The target is a response regulator transcription factor from the Terrabacteria group, possibly a single domain of it.

Target sequence: MGADEYLTKPCRKDRLLARVSNILKRYEGRTNLIEGPDFLLDQQTYTLYIHNTSVVLPKNQGKLLVALLSGGDALVTTEQLCIALWGTTEYIDENALQVNLTRLKKTMSGLEMKQRIVAVRGMGYRLETGVAP

Starting nanobody (VHH), numbered sequentially along the chain: QVQLVESGGGLVQPGGSLRLSCVASGFSIRNYWMNWFRQAPGKEREFVAGVLIALDVTYYADSVKGRFTVSRDDAKNTVYLQMNSLKPEDTGVYYCKRGGREYEPALWGQGTQVTVSS

Structure prediction before any mutation:
């Protein structure tokens, strides 16, 4: 039975985090939480729960991360990302998207997230899961 | 279980309208990119329109912009595609797609046939 027993080492970190994430998902975040490989994201507040800590993402970083996560393994086009940030593709400088992506990449790297943003030349971006954080 | 079911396709004359429905079961549409694709005979499946409900944004292929509208009913967990001013070029099987996540692959419905013909 021992459903909520704390597991000690040599427990695999990813499996412990996944187990905790599933419990939280069932009880708290059945409407707002998106689960990633090593984190939970609250898509209303842009609160990211990772490595036993939490951080509130700046609004544009939150929007980008929600858009990328919602695409899963699939390509999220440059147009979709612009729509996620600004609601339109008209009058948007592609440099503005690049600035926002660079900021999100720095945040993801600083938090040691397992996922990384990978560009697909001329098309868009997708999330890729690394082997280790 | 987890599925998408499209409906509302049919035979319609050029200039006519149809409203497609995509009913989702086993997950909340609010958490995903929900997209419409179509496939004409002998052609590749192409993007038509989509919505990311969490951010309240919609997005359209150039070929349908101004003619098609995506909407949703969160209480029914359903996405709609309103198709107006239909042309013979719009003929095809229309699919609803849920974007995938690492633990949840992309999900496709079975499709609904739309035929625009005199």
């Amino acid at each position: 039975m021992g459903a909520d027993e704390y597991l000690t080492k040599p427990c695999r970190k990813d499996r412990l985090l996944a187990r905790v994430s599933n419990i939280l998902k069932r009880y708290e975040g059945r409407t707002n939480l998106i689960e990633g490989p090593d984190f939970l994201l609250d898509q209303q507040t842009y609160t990211l729960y990772i490595h036993n800590t939490s951080v509130v993402l700046p609004k544009n970083q939150g929007k980008l991360l929600v858009a990328l996560l919602s695409g899963g393994d699939a390509l999220v086009t440059t147009e979709q990302l612009c729509i996620a940030l600004w609601g339109t593709t008209e009058y948007i400088d592609e440099n503005a998207l690049q600035v926002n992506l660079t900021r999100l990449k720095k945040t993801m790297s600083g938090l040691e997230m397992k996922q990384r943003i990978v560009a697909v030349r001329g098309m868009g971006y997708r999330l890729e899961t690394g082997v280790a954080p | 279980q987890v599925q998408l079911v499209e409906s509302g396709g049919g035979l319609v004359q050029p200039g006519g309208s149809l409203r497609l429905s995509c009913v989702a079961s086993g997950f909340s549409i609010r958490n995903y990119w929900m997209n419409w694709f179509r496939q004409a005979p002998g052609k590749e499946r192409e993007f038509v329109a989509g919505v990311l409900i969490a951010l309240d944004v919609t997005y359209y292929a150039d070929s349908v912009k101004g003619r098609f509208t995506v909407s949703r009913d969160d209480a029914k967990n359903t996405v709609y595609l309103q198709m107006n001013s239909l042309k013979p070029e719009d003929t095809g099987v229309y699919y609803c797609k849920r974007g995938g996540r690492e633990y949840e692959p992309a999900l496709w419905g079975q499709g609904t046939q739309v035929t625009v013909s005199s």

All structures and mutational effects described here come from computation, and none has been measured experimentally.

The first mutant, R30H/L52M/R101F, underperforms the starting nanobody in silico. Originally, L52 in CDR2 rests on target A67, R101 in CDR3 lies against target I34, and R30 in CDR1 grazes target Q43. The mutant cannot be placed reliably, so its contacts offer no explanation. The start remains the reference, the best design so far and the parent of the next mutant.

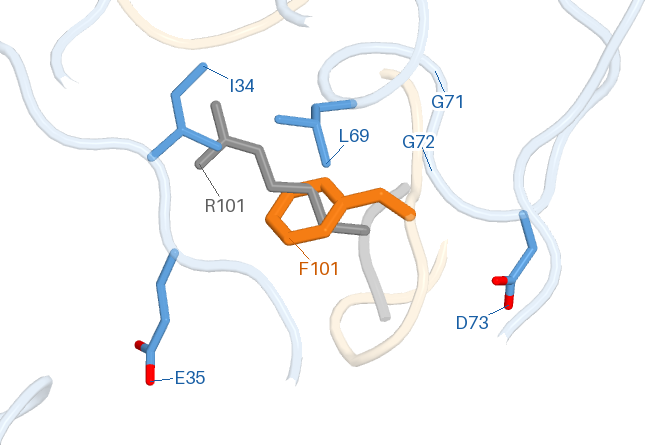
R101F on the reference pose near target I34 and L69, with the old side chain gray, the new one orange and target residues blue. The close-ups each come from a single predicted structure, whose polar contacts are dashed; the text goes by what most predictions agree on, which may be fewer bonds.

N31L/L55M/G99A is predicted to be harmful. Leucine cannot make the side-chain hydrogen bond from N31 to target Q43, and methionine may fit less neatly than L55 against target K63, V66 and A84. With no dependable pose, both ideas are inferences.

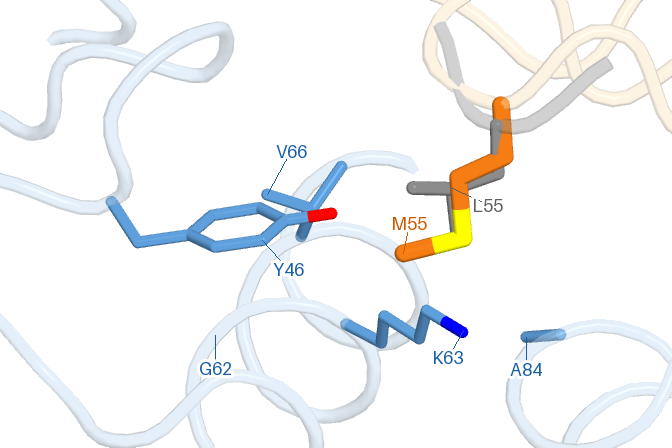
L55M among target K63, V66 and A84.

G99I/R101G/E102F/Y103E outperforms the reference in silico by a wide margin and replaces it. E102 had hydrogen-bonded to target T129; F102 instead packs against target G72, D73, Q115 and L127. G101 gives up the arginine's contact with target I34, E103 trades packing on target P37 for a backbone hydrogen bond to target D73, and I99 brushes the surface around target G71. Elsewhere, W33 picks up target V76, while N31 loses its bond to target Q43. Burying an aromatic ring beside a flexible glycine plausibly drives the gain, but no mutation is tested alone.

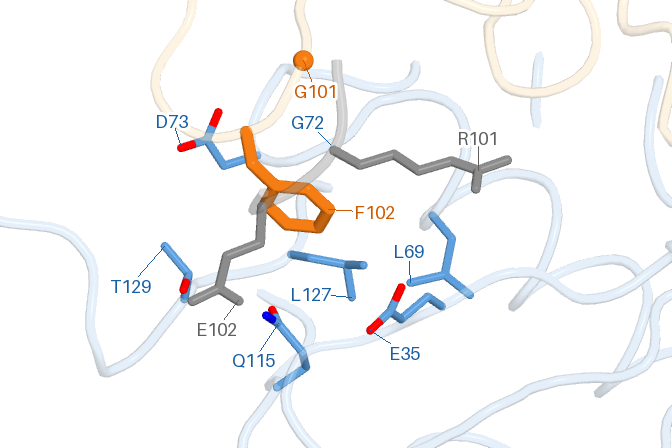
E102F and R101G near target G72, D73, Q115 and L127.

N31A/L55F/G100V/F102M is expected to hurt badly, and yields no trustworthy complex. Methionine removes the flat ring lying on target G72 and L127. Valine may also crowd the turn where G100 skims target G71, and phenylalanine may overfill the site of binder L55.

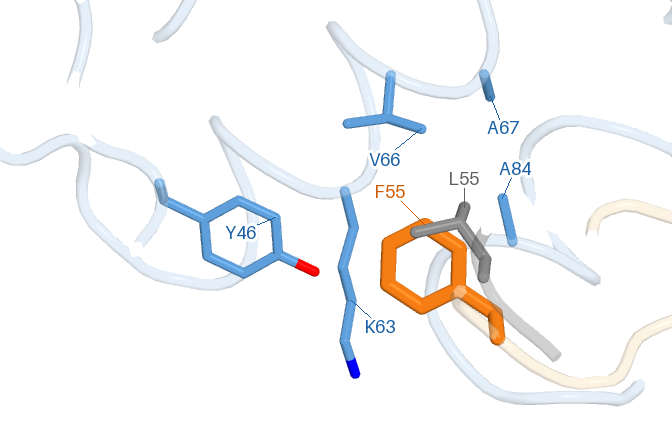
L55F beside target Y46, K63, V66 and A84.

Y32F/I99G/G101R/E103Y strongly underperforms in silico. R101 returns to target I34, and binder N31 and Y59 gain hydrogen bonds, while F32 still only grazes target S70. However, G99 makes no steady contact, and target D73 loses both its bond from binder position 103 and its packing with F102. The phenylalanine alone is apparently insufficient, and may need its neighbors to seat it.

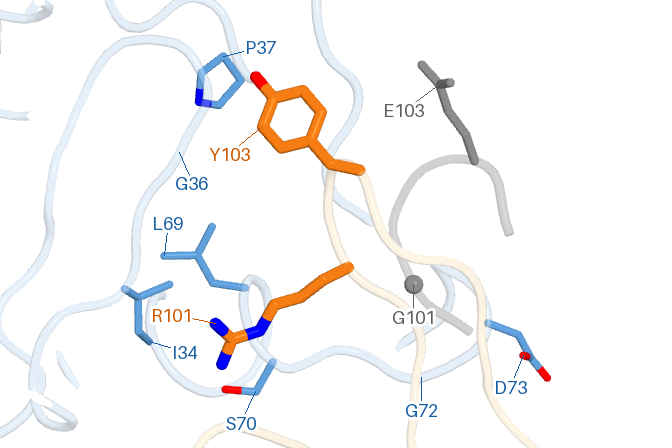
G101R and E103Y near target I34, P37 and D73.

For N31G/V57L/G101R/E103Y, the prediction is again very harmful. The same reversions at 101 and 103 may unsettle CDR3 beside target D73, but the pose is uncertain, and enlarging V57 against target I83 could contribute.

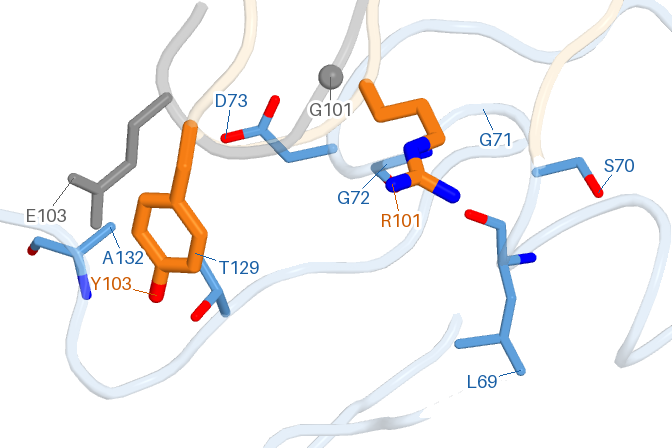
E103Y and G101R overlaid on the reference pose near target G72 and D73.

R30N/L52H/V57M/F102R underperforms heavily in silico. No convincing pose emerges, but the chemistry suggests a reason: polar histidine replaces the leucine on target A67 and S70, and charged arginine replaces the ring against target L127. Both are costlier to remove from water.

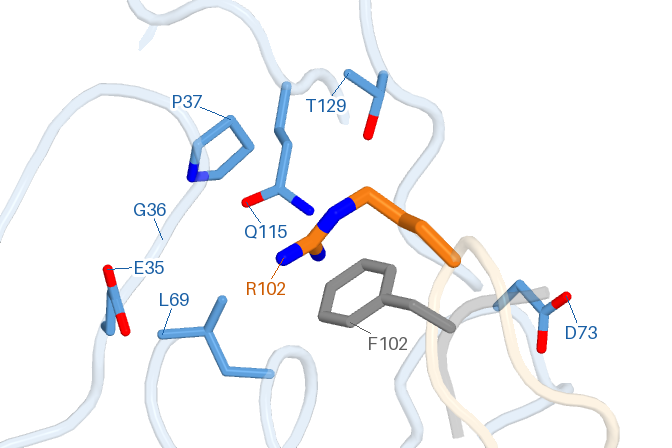
F102R with target L69, D73, Q115 and T129.

L55Y/F102L/E103G is predicted to be very harmful, with no settled placement. Tyrosine may be too large where L55 meets target V66 and A84, while leucine offers less surface than F102. Glycine could still make the backbone bond of E103 to target D73, but may loosen the loop.

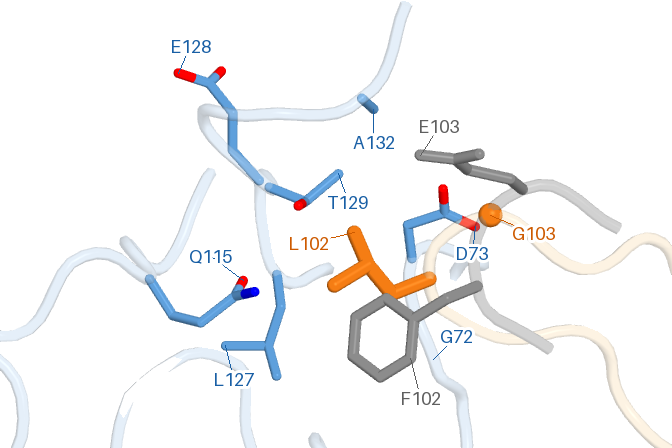
F102L and E103G superposed on the reference pose near target D73, Q115 and L127.

V57S/Y59N/E103D is expected to hurt considerably. In the reference, V57 and Y59 both cover target I83, and small polar replacements would probably leave that hydrophobic side chain exposed. The mutant's geometry is too uncertain to confirm this or to judge the shorter acid at 103.

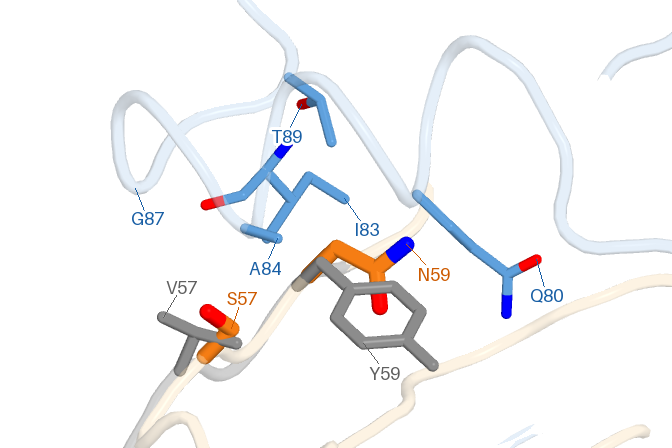
Y59N and V57S on the reference pose beside target Q80 and I83.

S28T/Y32N/T58S is predicted to be helpful and becomes the reference. The mutated residues do little directly: position 28 still has no lasting contact, position 32 still grazes target S70, and S58 just reaches target I83. Nearby, however, N31 regains its hydrogen bond to target Q43 and adds a backbone bond to target S70, while Y59 bonds to target Q80. The benefit may come from subtle repositioning of the loops.

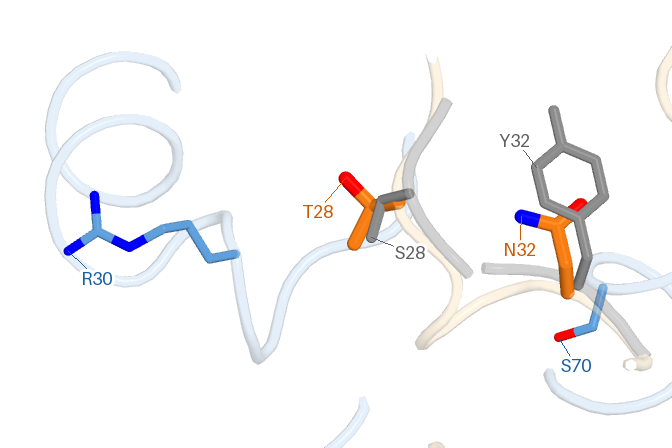
Binder Y32N and S28T with target R30 and S70.

N31G/N32F/L52F/I99P greatly underperforms the new reference in silico and cannot be placed with confidence. Glycine deletes the amide that bonds to target Q43, phenylalanine adds bulk against target A67, and proline constrains the backbone where I99 now rests on target G71. Any of these could be responsible.

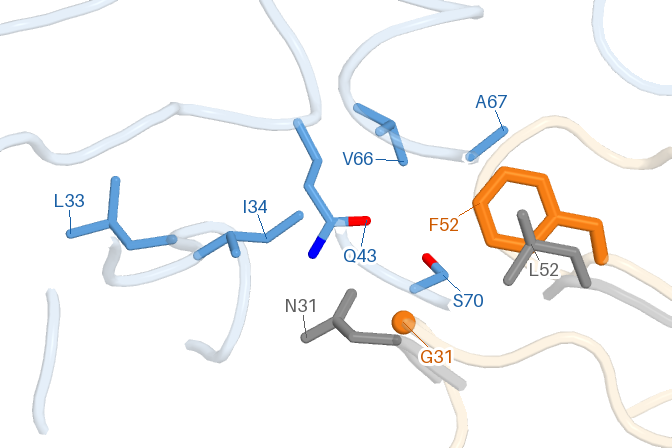
N31G and L52F near target I34, Q43, A67 and S70.

R30N/I99S/F102L is expected to hurt severely. Each mutation shrinks a packing side chain: R30 on target T31, I99 on target G71, and F102 on the patch around target L127. Lost surface is a reasonable guess, though there is no reliable structure to check.

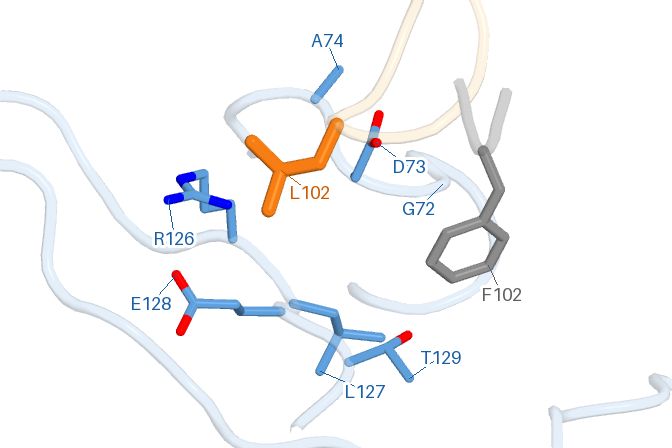
F102L laid onto the reference pose near target G72, D73 and L127.

In silico, N31G/N32Y/G101R underperforms by a large margin. G31 only skims target Q43 and S70, without the asparagine's hydrogen bonds or packing on target I34, and Y32 has no steady partner. R101 settles on target S70, which L52 leaves. I99 loses its packing on target G71, and F102 exchanges target D73 for L69. The disturbance thus seems to spread across the loops.

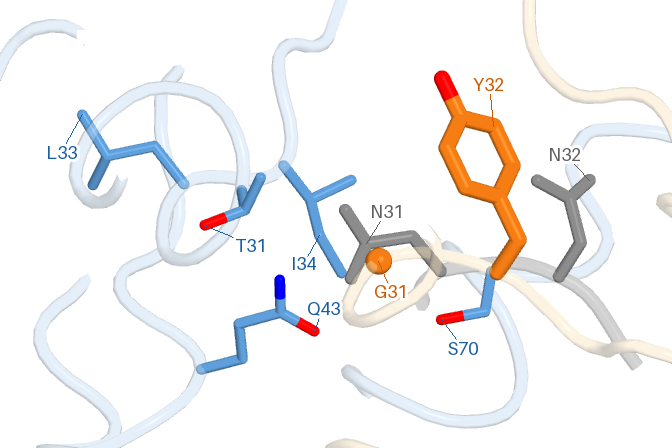
N31G and N32Y beside target I34, Q43 and S70.

R30L/W33Y/V57N/F102Y is predicted to be highly harmful, leaving no credible pose. W33 normally hydrogen-bonds to the backbone of target A67 and packs against target A67, S70, V76 and Q80. Tyrosine is unlikely to reproduce both the indole's breadth and its bonding geometry, although the other mutations also alter packing residues.

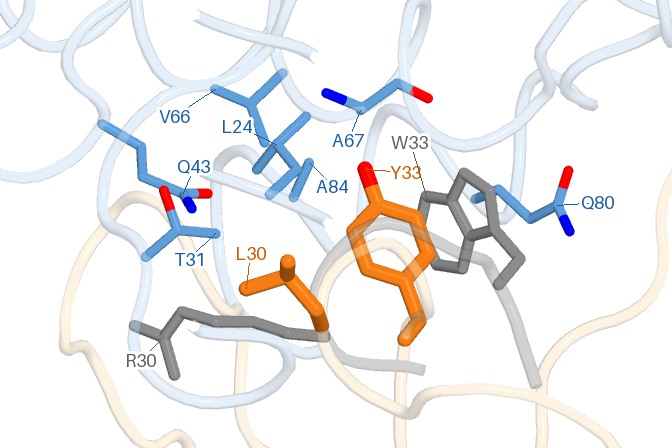
W33Y and R30L with target T31, A67 and Q80.

N31Y/A54H/G101Y is expected to hurt a great deal. Rings replace N31 and A54, both near target Q43, and G101, which skirts target G71 to D73. These spots may lack room, but the mutant's placement is unresolved.

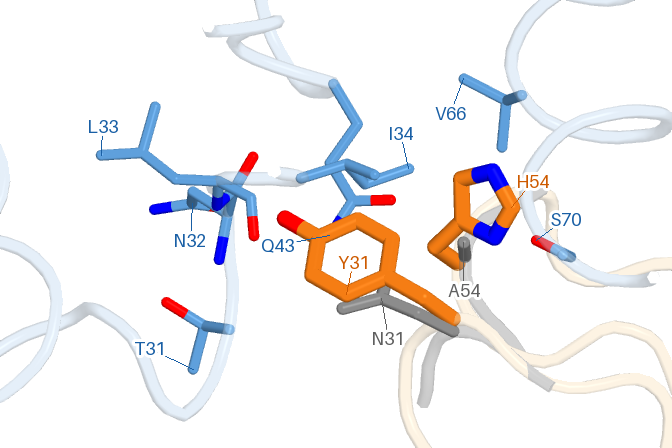
N31Y and A54H overlaid on the reference pose near target I34, Q43 and V66.

I99G/G101R/F102E/E103Y, which restores the original CDR3, underperforms sharply in silico. E102 forms a salt bridge with target R126, but the ring's packing is gone. G99 leaves target G71, and R101 and Y103 only brush target D73, without the backbone bond. An ion pair apparently cannot compensate for that lost fit.

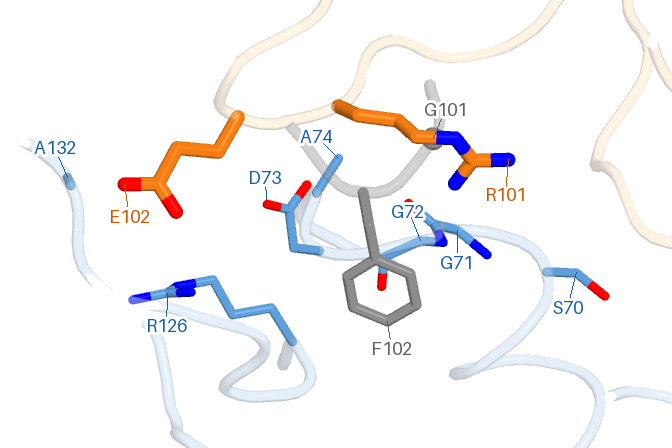
F102E and G101R near target D73 and R126, with the reference binder laid onto the new pose.

N31G/N32F/A54G/F102Y is predicted to be strongly harmful and has no well-defined pose. The amide that bonds to target Q43 disappears again, and tyrosine brings a hydroxyl that may find no partner near target L127. Their effects cannot be separated from the other mutations.

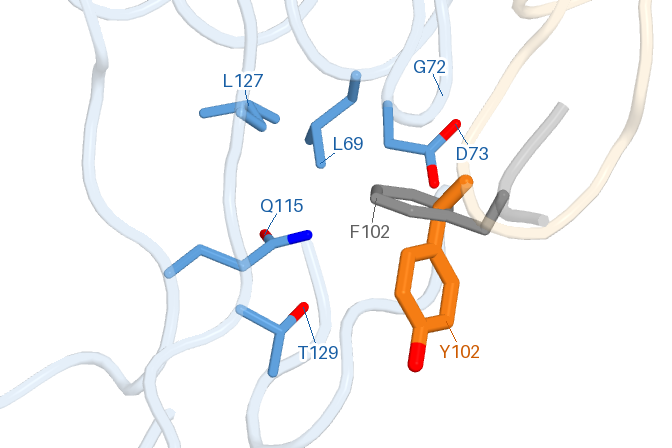
F102Y on the reference pose among target L69, Q115 and L127.

N31G/L52F/E103Y underperforms substantially in silico. It removes the side chain reaching target Q43, enlarges the one on target A67, and changes the residue whose backbone holds target D73. Without a dependable complex, the cause stays open.

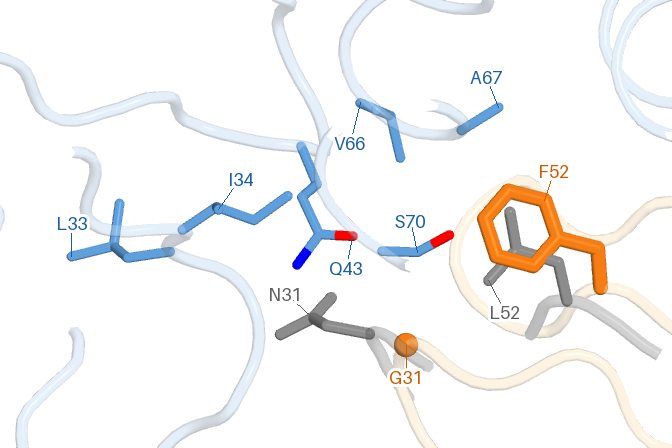
L52F and N31G beside target Q43, V66, A67 and S70.

The best design is therefore S28T/Y32N/T58S/G99I/R101G/E102F/Y103E, which far outperforms the start in silico and has a confidently predicted interface.

Final sequence: QVQLVESGGGLVQPGGSLRLSCVASGFTIRNNWMNWFRQAPGKEREFVAGVLIALDVSYYADSVKGRFTVSRDDAKNTVYLQMNSLKPEDTGVYYCKRIGGFEEPALWGQGTQVTVSS

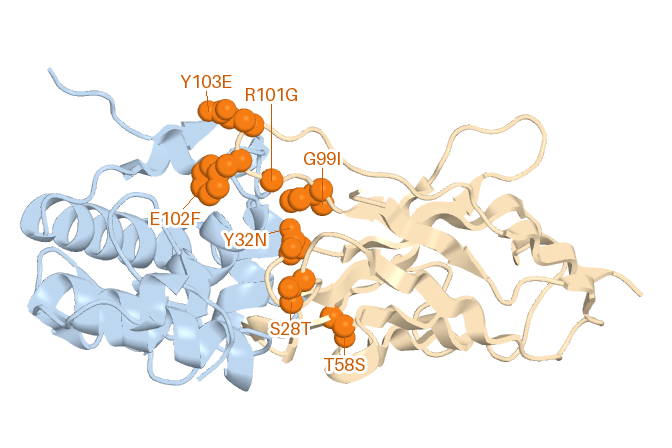
The final complex, with the target pale blue, the binder pale orange and side chains that differ from the start as orange spheres.

The predictions favor a binder that covers the target's helices with closely fitted hydrophobic side chains: W33 against target A67, V76 and Q80, leucines at 52 and 55, and V57 with Y59 over target I83. Hydrogen bonds complete this surface, from N31 to target Q43 and S70, W33 to the target A67 backbone, and Y59 to target Q80. T28, N32 and S58 are favored as a group, probably indirectly. In CDR3, the preferred combination is I99 on target G71, glycines at 100 and 101, F102 against target G72, D73, Q115 and L127, and E103 with its backbone bonded to target D73.

The predictions disfavor replacing binder N31 or F102, adding bulk at 101, putting rings at 52 or 55, and placing small polar residues over target I83. Because every mutant combines several mutations, these preferences are firmer for the combinations than for any single position.